A surface crowded with lysines and asparagines, broken by isoleucines and aromatic rings, poses a chemical problem: a binder must replace the water around polar groups while covering the greasy patches between them. Here that surface belongs to a DUF393 domain-containing protein from Alphaproteobacteria, and the binder is a nanobody. All structures and binding effects described are computed, not measured.

Target: MKKVFYDGNCPICKREIEVYKKLNQNKSIRWYNIYNNNKALKIINKSREECLKAFHVIDKNIIYKETDAFFILWKDIKYFRILYYLFNFKIIKFFLNFIYKIYANYRYNKLYKNK

Starting nanobody: QVQLQESGGGLVAAGGSLRLSCAASGNTSNIDTMGWYRQAPGKERELVASISSRGSINYADSVKGRFTISRDNAKNTVYLAMASLKPEDTAVYYCAAITKAGEYYGSGYRRQTIYWGQGTQVTVSS

The two are predicted to dock like this:
């Protein structure tokens, strides 16, 4: 059973997750909004801050974060699966994750550190 | 590659105490966090308590003040002392070990593995 932990307070993140839910081809996925859900944080055993700073997915007893989490999720999402097969290479994932970290840090600071 | 052996479960009356033990063996050098989860019938597995290699402890709200987690790094063993047990604490208790977060630019693995024990039944009679 795949478990997805997302920030439902982030408008872009929420819209992205809504698109994934619509195109999802795996009915066993559980979707956890971690923003106001301490129970979800206990399932992943991570702080709220860790989960707000990075996207996480648990699959087959592995906790994936950042771009790895998106890639493992995309395998079950119609159309997004092709992104997995096209970009699931070490060098490409390195650059994508670098860009993701810049974006994620900007997003976290905009939403949480200045308010 | 990591094996977890639980012990200490059983039947106990409400208000009683139990002490769970979990010994880790195999390739244990990469383990950061050890702890206990529980699963009651018809419910999802939930964290009870965890302790990191650096001593950071996390408890579920429902067990704070009643349960105490401790860790013997030399024996790679984690303990859960359960006191003031209630019927709602009845569940299968699973030991868990979670590997260190690997994060590096360039070769990047952003994965942690969760190892589970077989589970030990704790039953609290009313």
């Amino acid at each position: 059973m795949k478990k997805v932990f997302y920030d439902g307070n982030c408008p872009i993140c929420k819209r992205e997750i809504e698109v994934y839910k619509k195109l999802n081809q795996n009915k066993s996925i559980r979707w956890y909004n971690i923003y106001n859900n301490n129970k979800a944080l206990k399932i992943i055993n991570k702080s709220r801050e860790e989960c707000l700073k990075a996207f996480h997915v648990i699959d087959k007893n592995i906790i994936y974060k950042e771009t790895d989490a998106f890639f493992i999720l995309w395998k079950d999402i119609k159309y997004f699966r092709i992104l997995y097969y096209l970009f699931n290479f070490k060098i490409i994932k390195f650059f994508l994750n670098f860009i993701y970290k810049i974006y994620a840090n900007y997003r976290y600071n905009k939403l949480y550190k200045n308010k | 590659q990591v094996q977890l052996q639980e012990s200490g479960g059983g039947l106990v009356a409400a208000g009683g105490s139990l002490r769970l033990s979990c010994a880790a063996s195999g390739n244990t050098s990469n383990i950061d966090t050890m702890g206990w989860y529980r699963q009651a019938p018809g419910k999802e597995r939930e964290l009870v308590a965890s302790i990191s290699s650096r001593g950071s402890i996390n408890y579920a709200d429902s067990v704070k003040g009643r349960f105490t987690i401790s860790r013997d790094n030399a024996k790679n063993t984690v303990y859960l002392a359960m006191a003031s047990l209630k019927p709602e604490d009845t569940a299968v208790y699973y030991c868990a070990a979670i590997t260190k977060a690997g994060e590096y630019y360039g070769s990047g693995y952003r994965r942690q593995t969760i190892y589970w024990g077989q589970g030990t039944q704790v039953t609290v009679s009313s």

Numbering is sequential along each chain, and every mutation is in the binder. The starting design is the first running best.

Variant Y104I+S107R changes two CDR3 residues: Y104 has no steady contact, and S107 grazes target K90 and F94. The pair is predicted to be affinity-neutral. Neither new side chain engages the target, which probably explains the indifference.

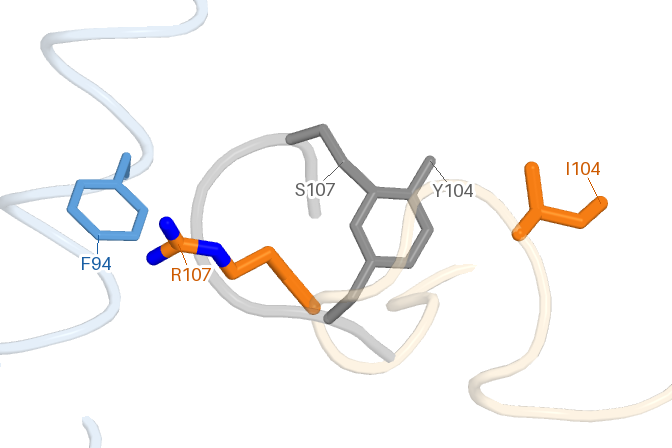
Y104I+S107R near target F94, with the old binder overlaid on the new pose, old side chains gray, new ones orange and target residues blue. Throughout, dashed lines are the polar contacts of just the one model drawn; the text follows the consensus of the predictions, so the two can differ.

In E103N+Q112M+I114Y, E103 only brushes target K101, but Q112 hydrogen-bonds to target K46, and Q112 and I114 pair backbones with target I63 and N61, respectively. Affinity is estimated to be far lower than the running best's. No reliable pose emerges; methionine cannot replace the amide's hydrogen bonding, and tyrosine may crowd the pairing.

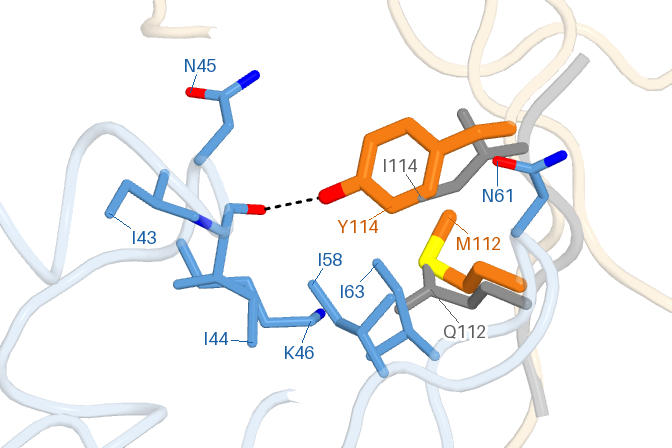
Q112M and I114Y with target I43 to K46, I58, N61 and I63.

E103W+I114N replaces the same peripheral glutamate and the isoleucine resting on target N61 and I63. The running best is expected to remain much the better binder. The pose is again uncertain, though a polar asparagine plausibly suits target I63 poorly.

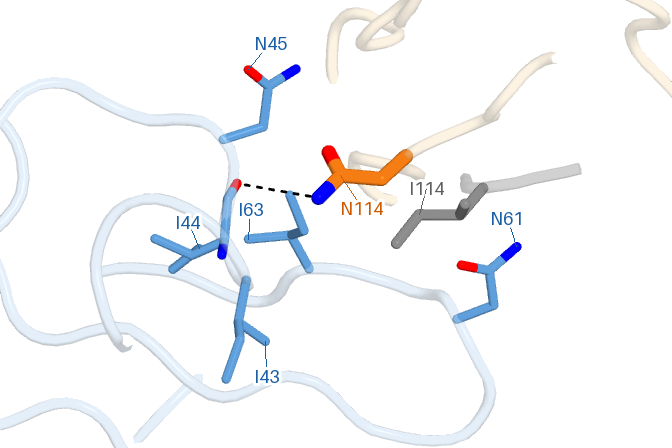
I114N with target I43 to N45, N61 and I63.

S50L+E103W combines that tryptophan with a change in CDR2, where S50 hydrogen-bonds to target N45. For predicted binding, this is very harmful. L50 merely leans on N45, framework L47 loses its hold there, and W103 finds no partner. Leaving the target's amide without its hydroxyl partner may contribute.

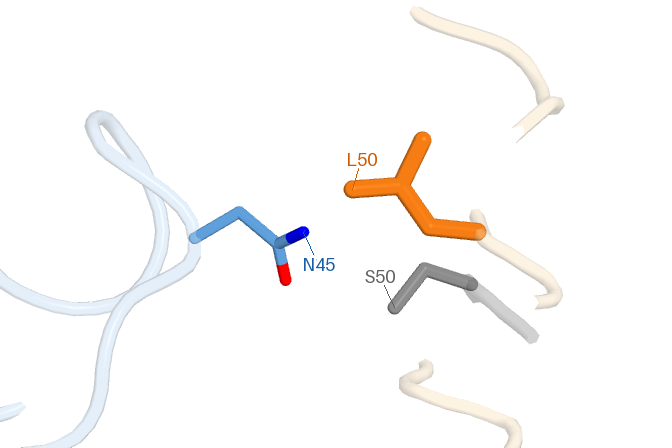
S50L beside target N45.

R110I+R111K alters adjacent CDR3 arginines. R110 pairs backbones with target K65 and lies against E66 and D68; R111 covers target I62 and Y64 and salt-bridges D68, close to the like-charged K93. The prediction is affinity-reducing. I110 disengages and K111 keeps only the packing, so the likely cost is polar contacts lost without compensation.

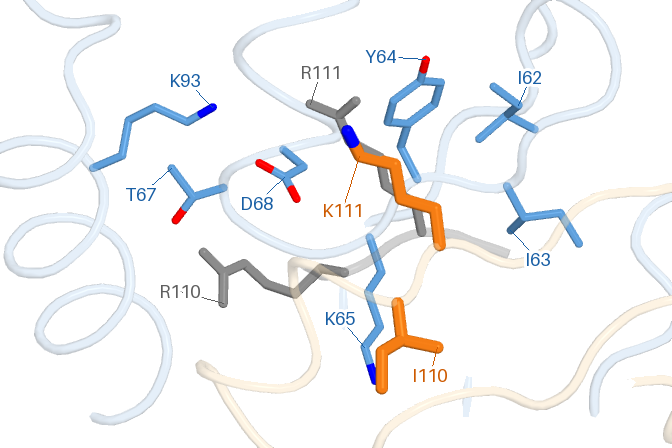
R110I+R111K with target I62 to K65, T67, D68 and K93.

E103R+R111T+Q112E+T113Y changes marginal E103, the well-connected R111 and Q112, and T113, which skims target N61 and I62. Estimated affinity falls far below the running best's. Without a trustworthy pose, no single mutation can be blamed.

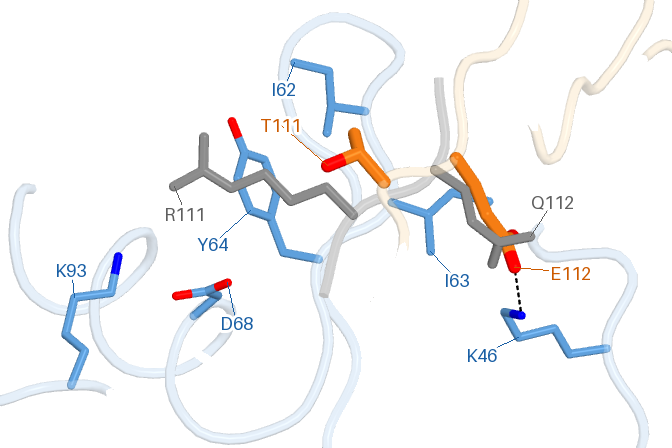
R111T and Q112E with target K46, I62 to Y64, D68 and K93.

T33H+R111W+Q112F puts rings at CDR1's T33, which just reaches target N45, and at the residues bonded to target D68 and K46. The running best should stay the better binder, by prediction. The pose shifts: H33 hydrogen-bonds to N45, both aromatics pack, and R110 takes over the D68 salt bridge. The added packing apparently cannot offset the rearrangement and the lost K46 hydrogen bond.

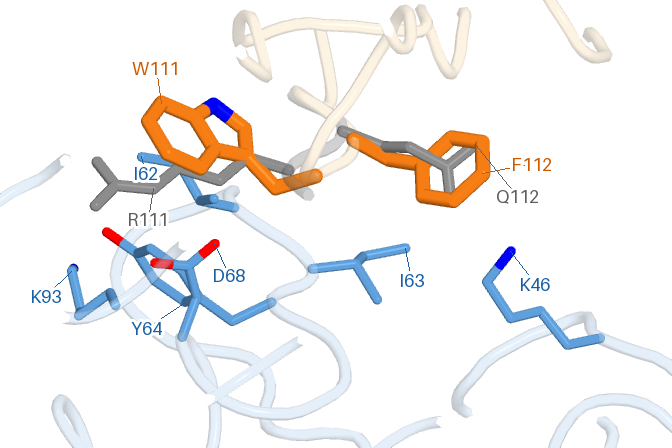
R111W and Q112F with target K46, I62 to Y64, D68 and K93.

S50Y+E103D+R110G+I114L touches E103 and the partners of target N45, K65 and N61. The modelled effect on binding is severely harmful. No dependable pose remains to show why, although several anchors change at once.

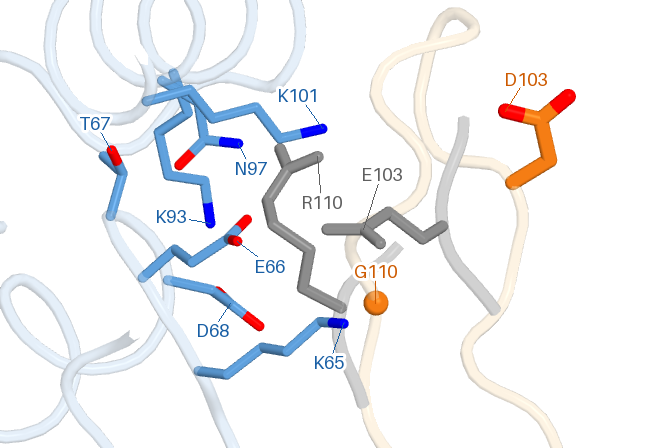
E103D and R110G with target K65 to D68, K93, N97 and K101.

T33V+R110E removes the hydroxyl near target N45 and reverses the charge lying along target K65, E66 and D68. The pair is predicted to be affinity-enhancing and becomes the running best. E110 salt-bridges K65, while V33 still only grazes N45. Charge pairing may help, but neither mutation is isolated, and the gain comes despite binder N58 losing its hydrogen bonds to target K42 and N45.

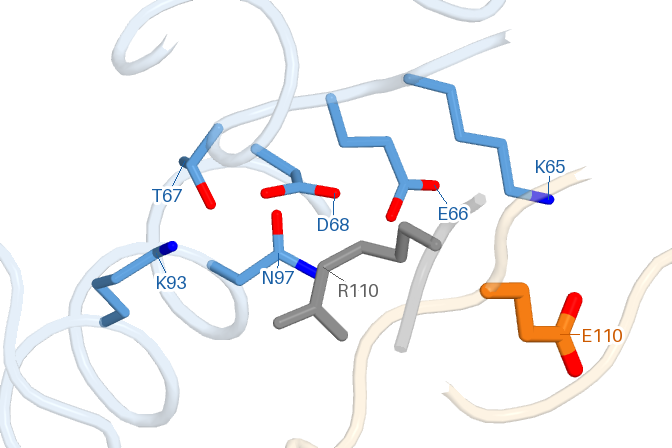
R110E with target K65 to D68, K93 and N97.

In N58T+Y59N+Y109K+Q112N, CDR2's N58 and Y59 contact target K42, and Q112 holds target K46. Y109 packs against target T67, D68, K93 and N97, hydrogen-bonding to T67 and the K93 backbone. Affinity is estimated to be much lower. N112 preserves its contacts, but CDR2 largely releases K42 and K109 scarcely reaches D68. Losing the tyrosine's broad footprint is a likely contributor.

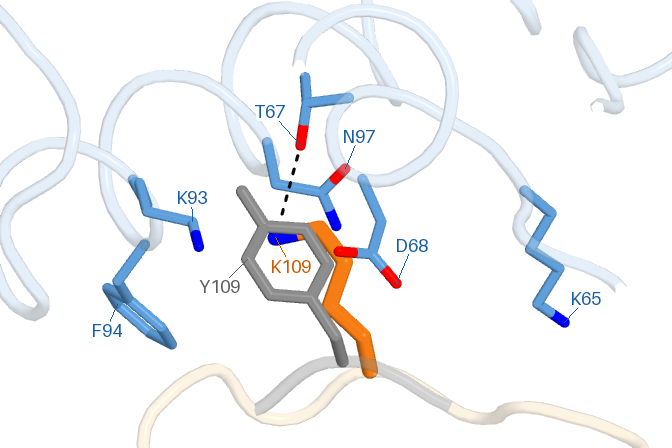
Y109K with target K65, T67, D68, K93, F94 and N97.

Y104I+Q112E+T113Y changes the uninvolved Y104, the glutamine bonded to target K46, and a threonine skimming target N61. The running best is expected to bind better. E112 salt-bridges K46 and Y113 packs on target I62, while I104 stays free and binder I114 leaves target I58. These mixed changes do not clearly explain the decline.

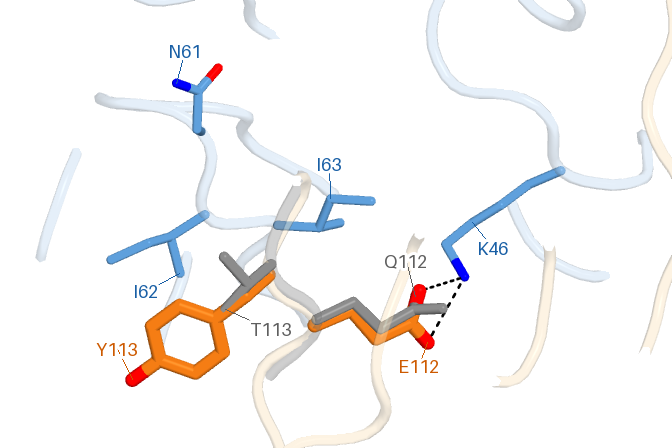
Q112E and T113Y with target K46 and N61 to I63.

S56T+E103R+Y105G+E110R replaces two residues without steady contacts, along with Y105, backbone-bonded to target K90, and E110, salt-bridged to target K65. For predicted binding, this is inconsequential, so the running best stands. R110 regains its backbone pairing and salt-bridges target D68, but G105 lets go of K90 and binder Y109 leaves target T67 and D68. Gains and losses seem to cancel.

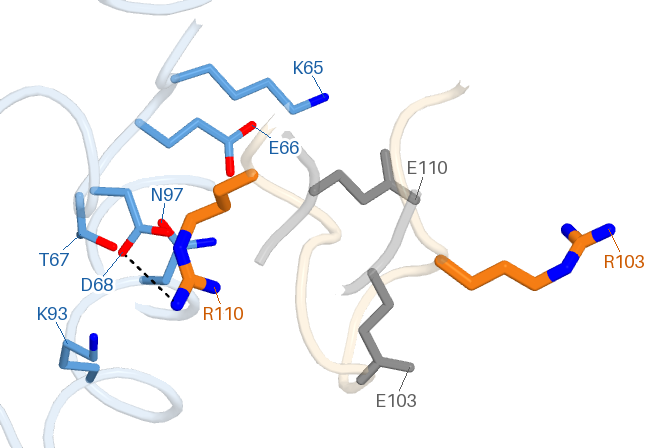
E103R and E110R with target K65 to D68, K93 and N97.

S107R+E110R changes the serine grazing target K90 and the glutamate paired with target K65. The forecast is affinity-reducing. R107 finds no partner, while R110 pairs backbones with K65 and salt-bridges target E66. Binder Y109 loses its hydrogen bond to target T67 and binder I114 leaves target I58, hinting that the loop sits less well.

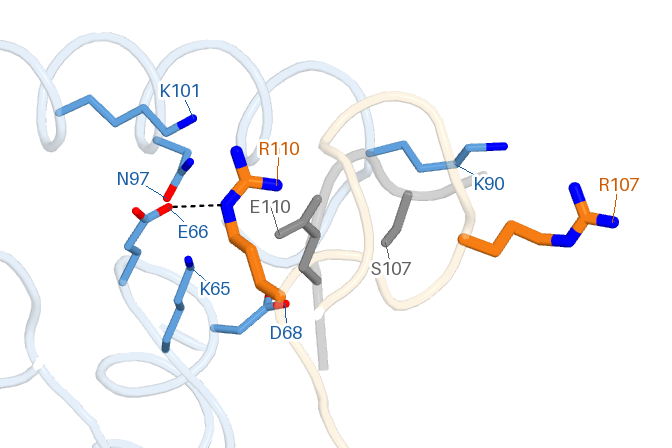
S107R and E110R with target K65, E66, D68, K90, N97 and K101.

S107R+Q112E replaces that serine and the glutamine holding target K46. Estimated affinity is lower than the running best's. E112 forms its salt bridge, but R107 only brushes target F94, and the same contacts with target T67 and I58 disappear. A new charge pair apparently does not guarantee a net gain.

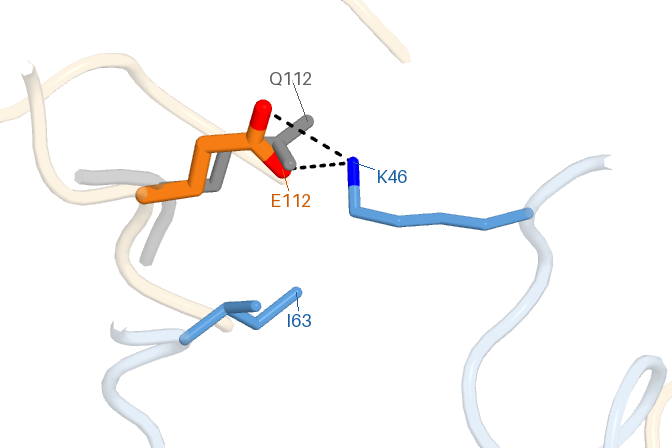
Q112E beside target K46 and I63.

E110D+T113R+I114V alters the partner of target K65, the threonine near target N61, and the isoleucine spanning target I58, N61 and I63. The running best is predicted to keep its lead. D110 retains the salt bridge and R113 packs on target I62, but the shorter V114 misses I58, a possible cost.

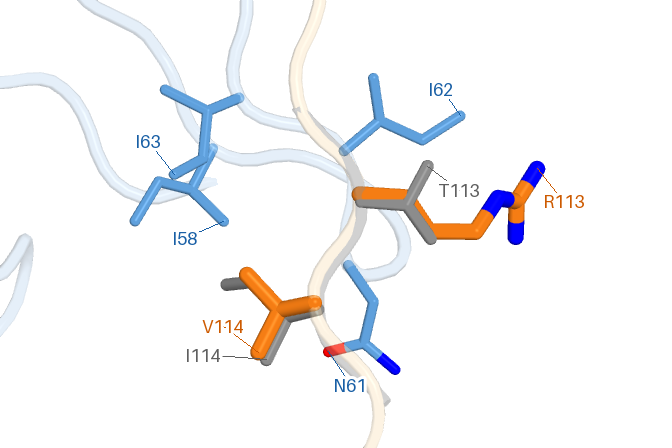
T113R and I114V with target I58 and N61 to I63.

Y104I+E110R+R111G changes the idle Y104, the glutamate bridging to target K65, and the arginine that covers target I62 and Y64 and salt-bridges D68. For modelled binding this is beneficial, making it the running best. I104 now packs on I62, the R110 backbone hydrogen-bonds to D68, and binder N58 regains its hydrogen bonds to target K42 and N45, although binder Y109 leaves target T67. Glycine plausibly frees I62 for I104, which made no contact while R111 was present.

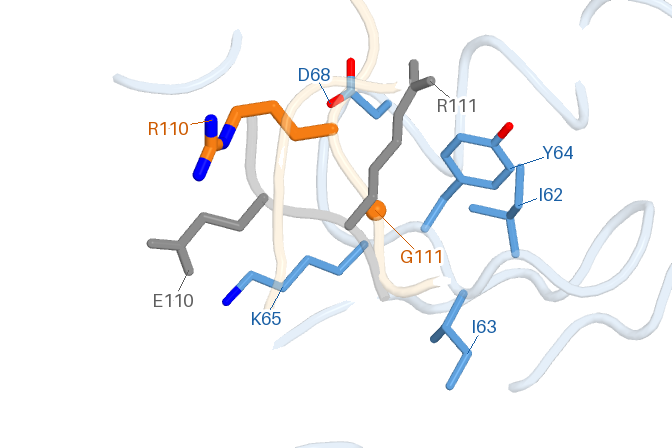
E110R and R111G with target I62 to K65 and D68.

S50Y+G111A enlarges the serine bonded to target N45 and the glycine skimming target I62 and I63. The prediction is strongly affinity-reducing. Y50 still hydrogen-bonds to N45 and A111 packs on target Y64, but binder L47 loses N45 and binder N58 loses its hydrogen bonds. Crowding by the tyrosine is plausible, though alanine may share the blame.

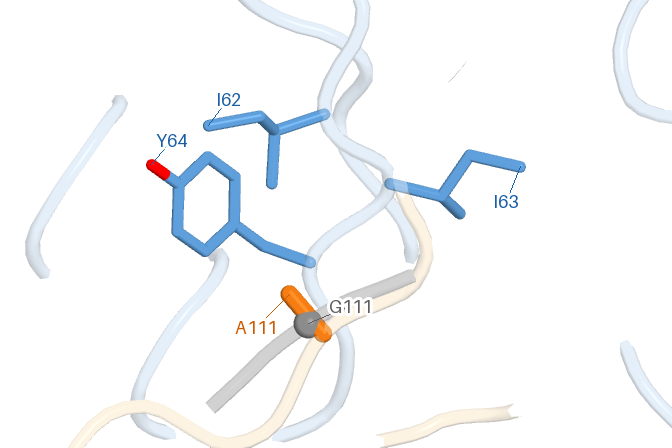
G111A beside target I62, I63 and Y64.

In E103R+Y105G+S107R+Q112E, E103 now salt-bridges target K90, Y105 and S107 lack steady contacts, and Q112 holds target K46. Affinity is estimated to be higher, and this variant becomes the running best. R103 and G105 make no steady contact, but R107 hydrogen-bonds to the backbone of target N88 and, through its own backbone, to target K93. E112 salt-bridges K46, and binder I104 extends onto target Y64. S107R and Q112E fared worse together earlier, so their value probably depends on the surrounding loop.

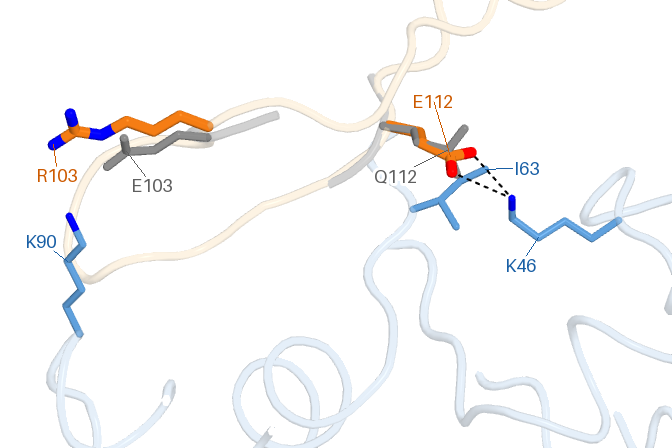
E103R and Q112E with target K46, I63 and K90.

That variant is the best overall, with a confidently modelled interface and predicted binding far better than the start's. It carries T33V+E103R+Y104I+Y105G+S107R+R111G+Q112E, with position 110 back to arginine.

Final nanobody: QVQLQESGGGLVAAGGSLRLSCAASGNTSNIDVMGWYRQAPGKERELVASISSRGSINYADSVKGRFTISRDNAKNTVYLAMASLKPEDTAVYYCAAITKAGRIGGRGYRGETIYWGQGTQVTVSS

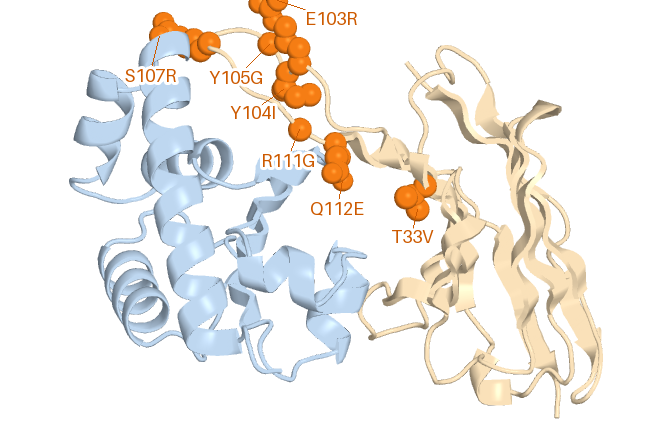
The final complex, target pale blue and binder pale orange, with side chains that differ from the start as orange spheres.

The predictions favor a binder whose positions 112 and 114 pair backbones with target I63 and N61, with glutamine or, in the remodelled loop, glutamate facing target K46, and isoleucine at 114. They favor small, polar S50 and N58 around target N45 and K42, supported by binder L47 and Y59. Framework W116 and E44 add polar contacts with target N61 and R30.

In CDR3, the favored arrangement has I104 covering target I62 and Y64, glycine at 111 apparently making room, and R107 reaching the target N88 backbone. Y109 supplies a ring against target Y64, F71 and I72 and a hydrogen bond to N88. Position 110 accepts either charge, depending on its neighbors.

The predictions discourage bulk at 50, replacing Y109 or I114, and nonpolar side chains at 112, though each was tested only alongside other mutations. Above all, they caution against judging a mutation by its new salt bridge alone, without checking what the rest of the loop gives up.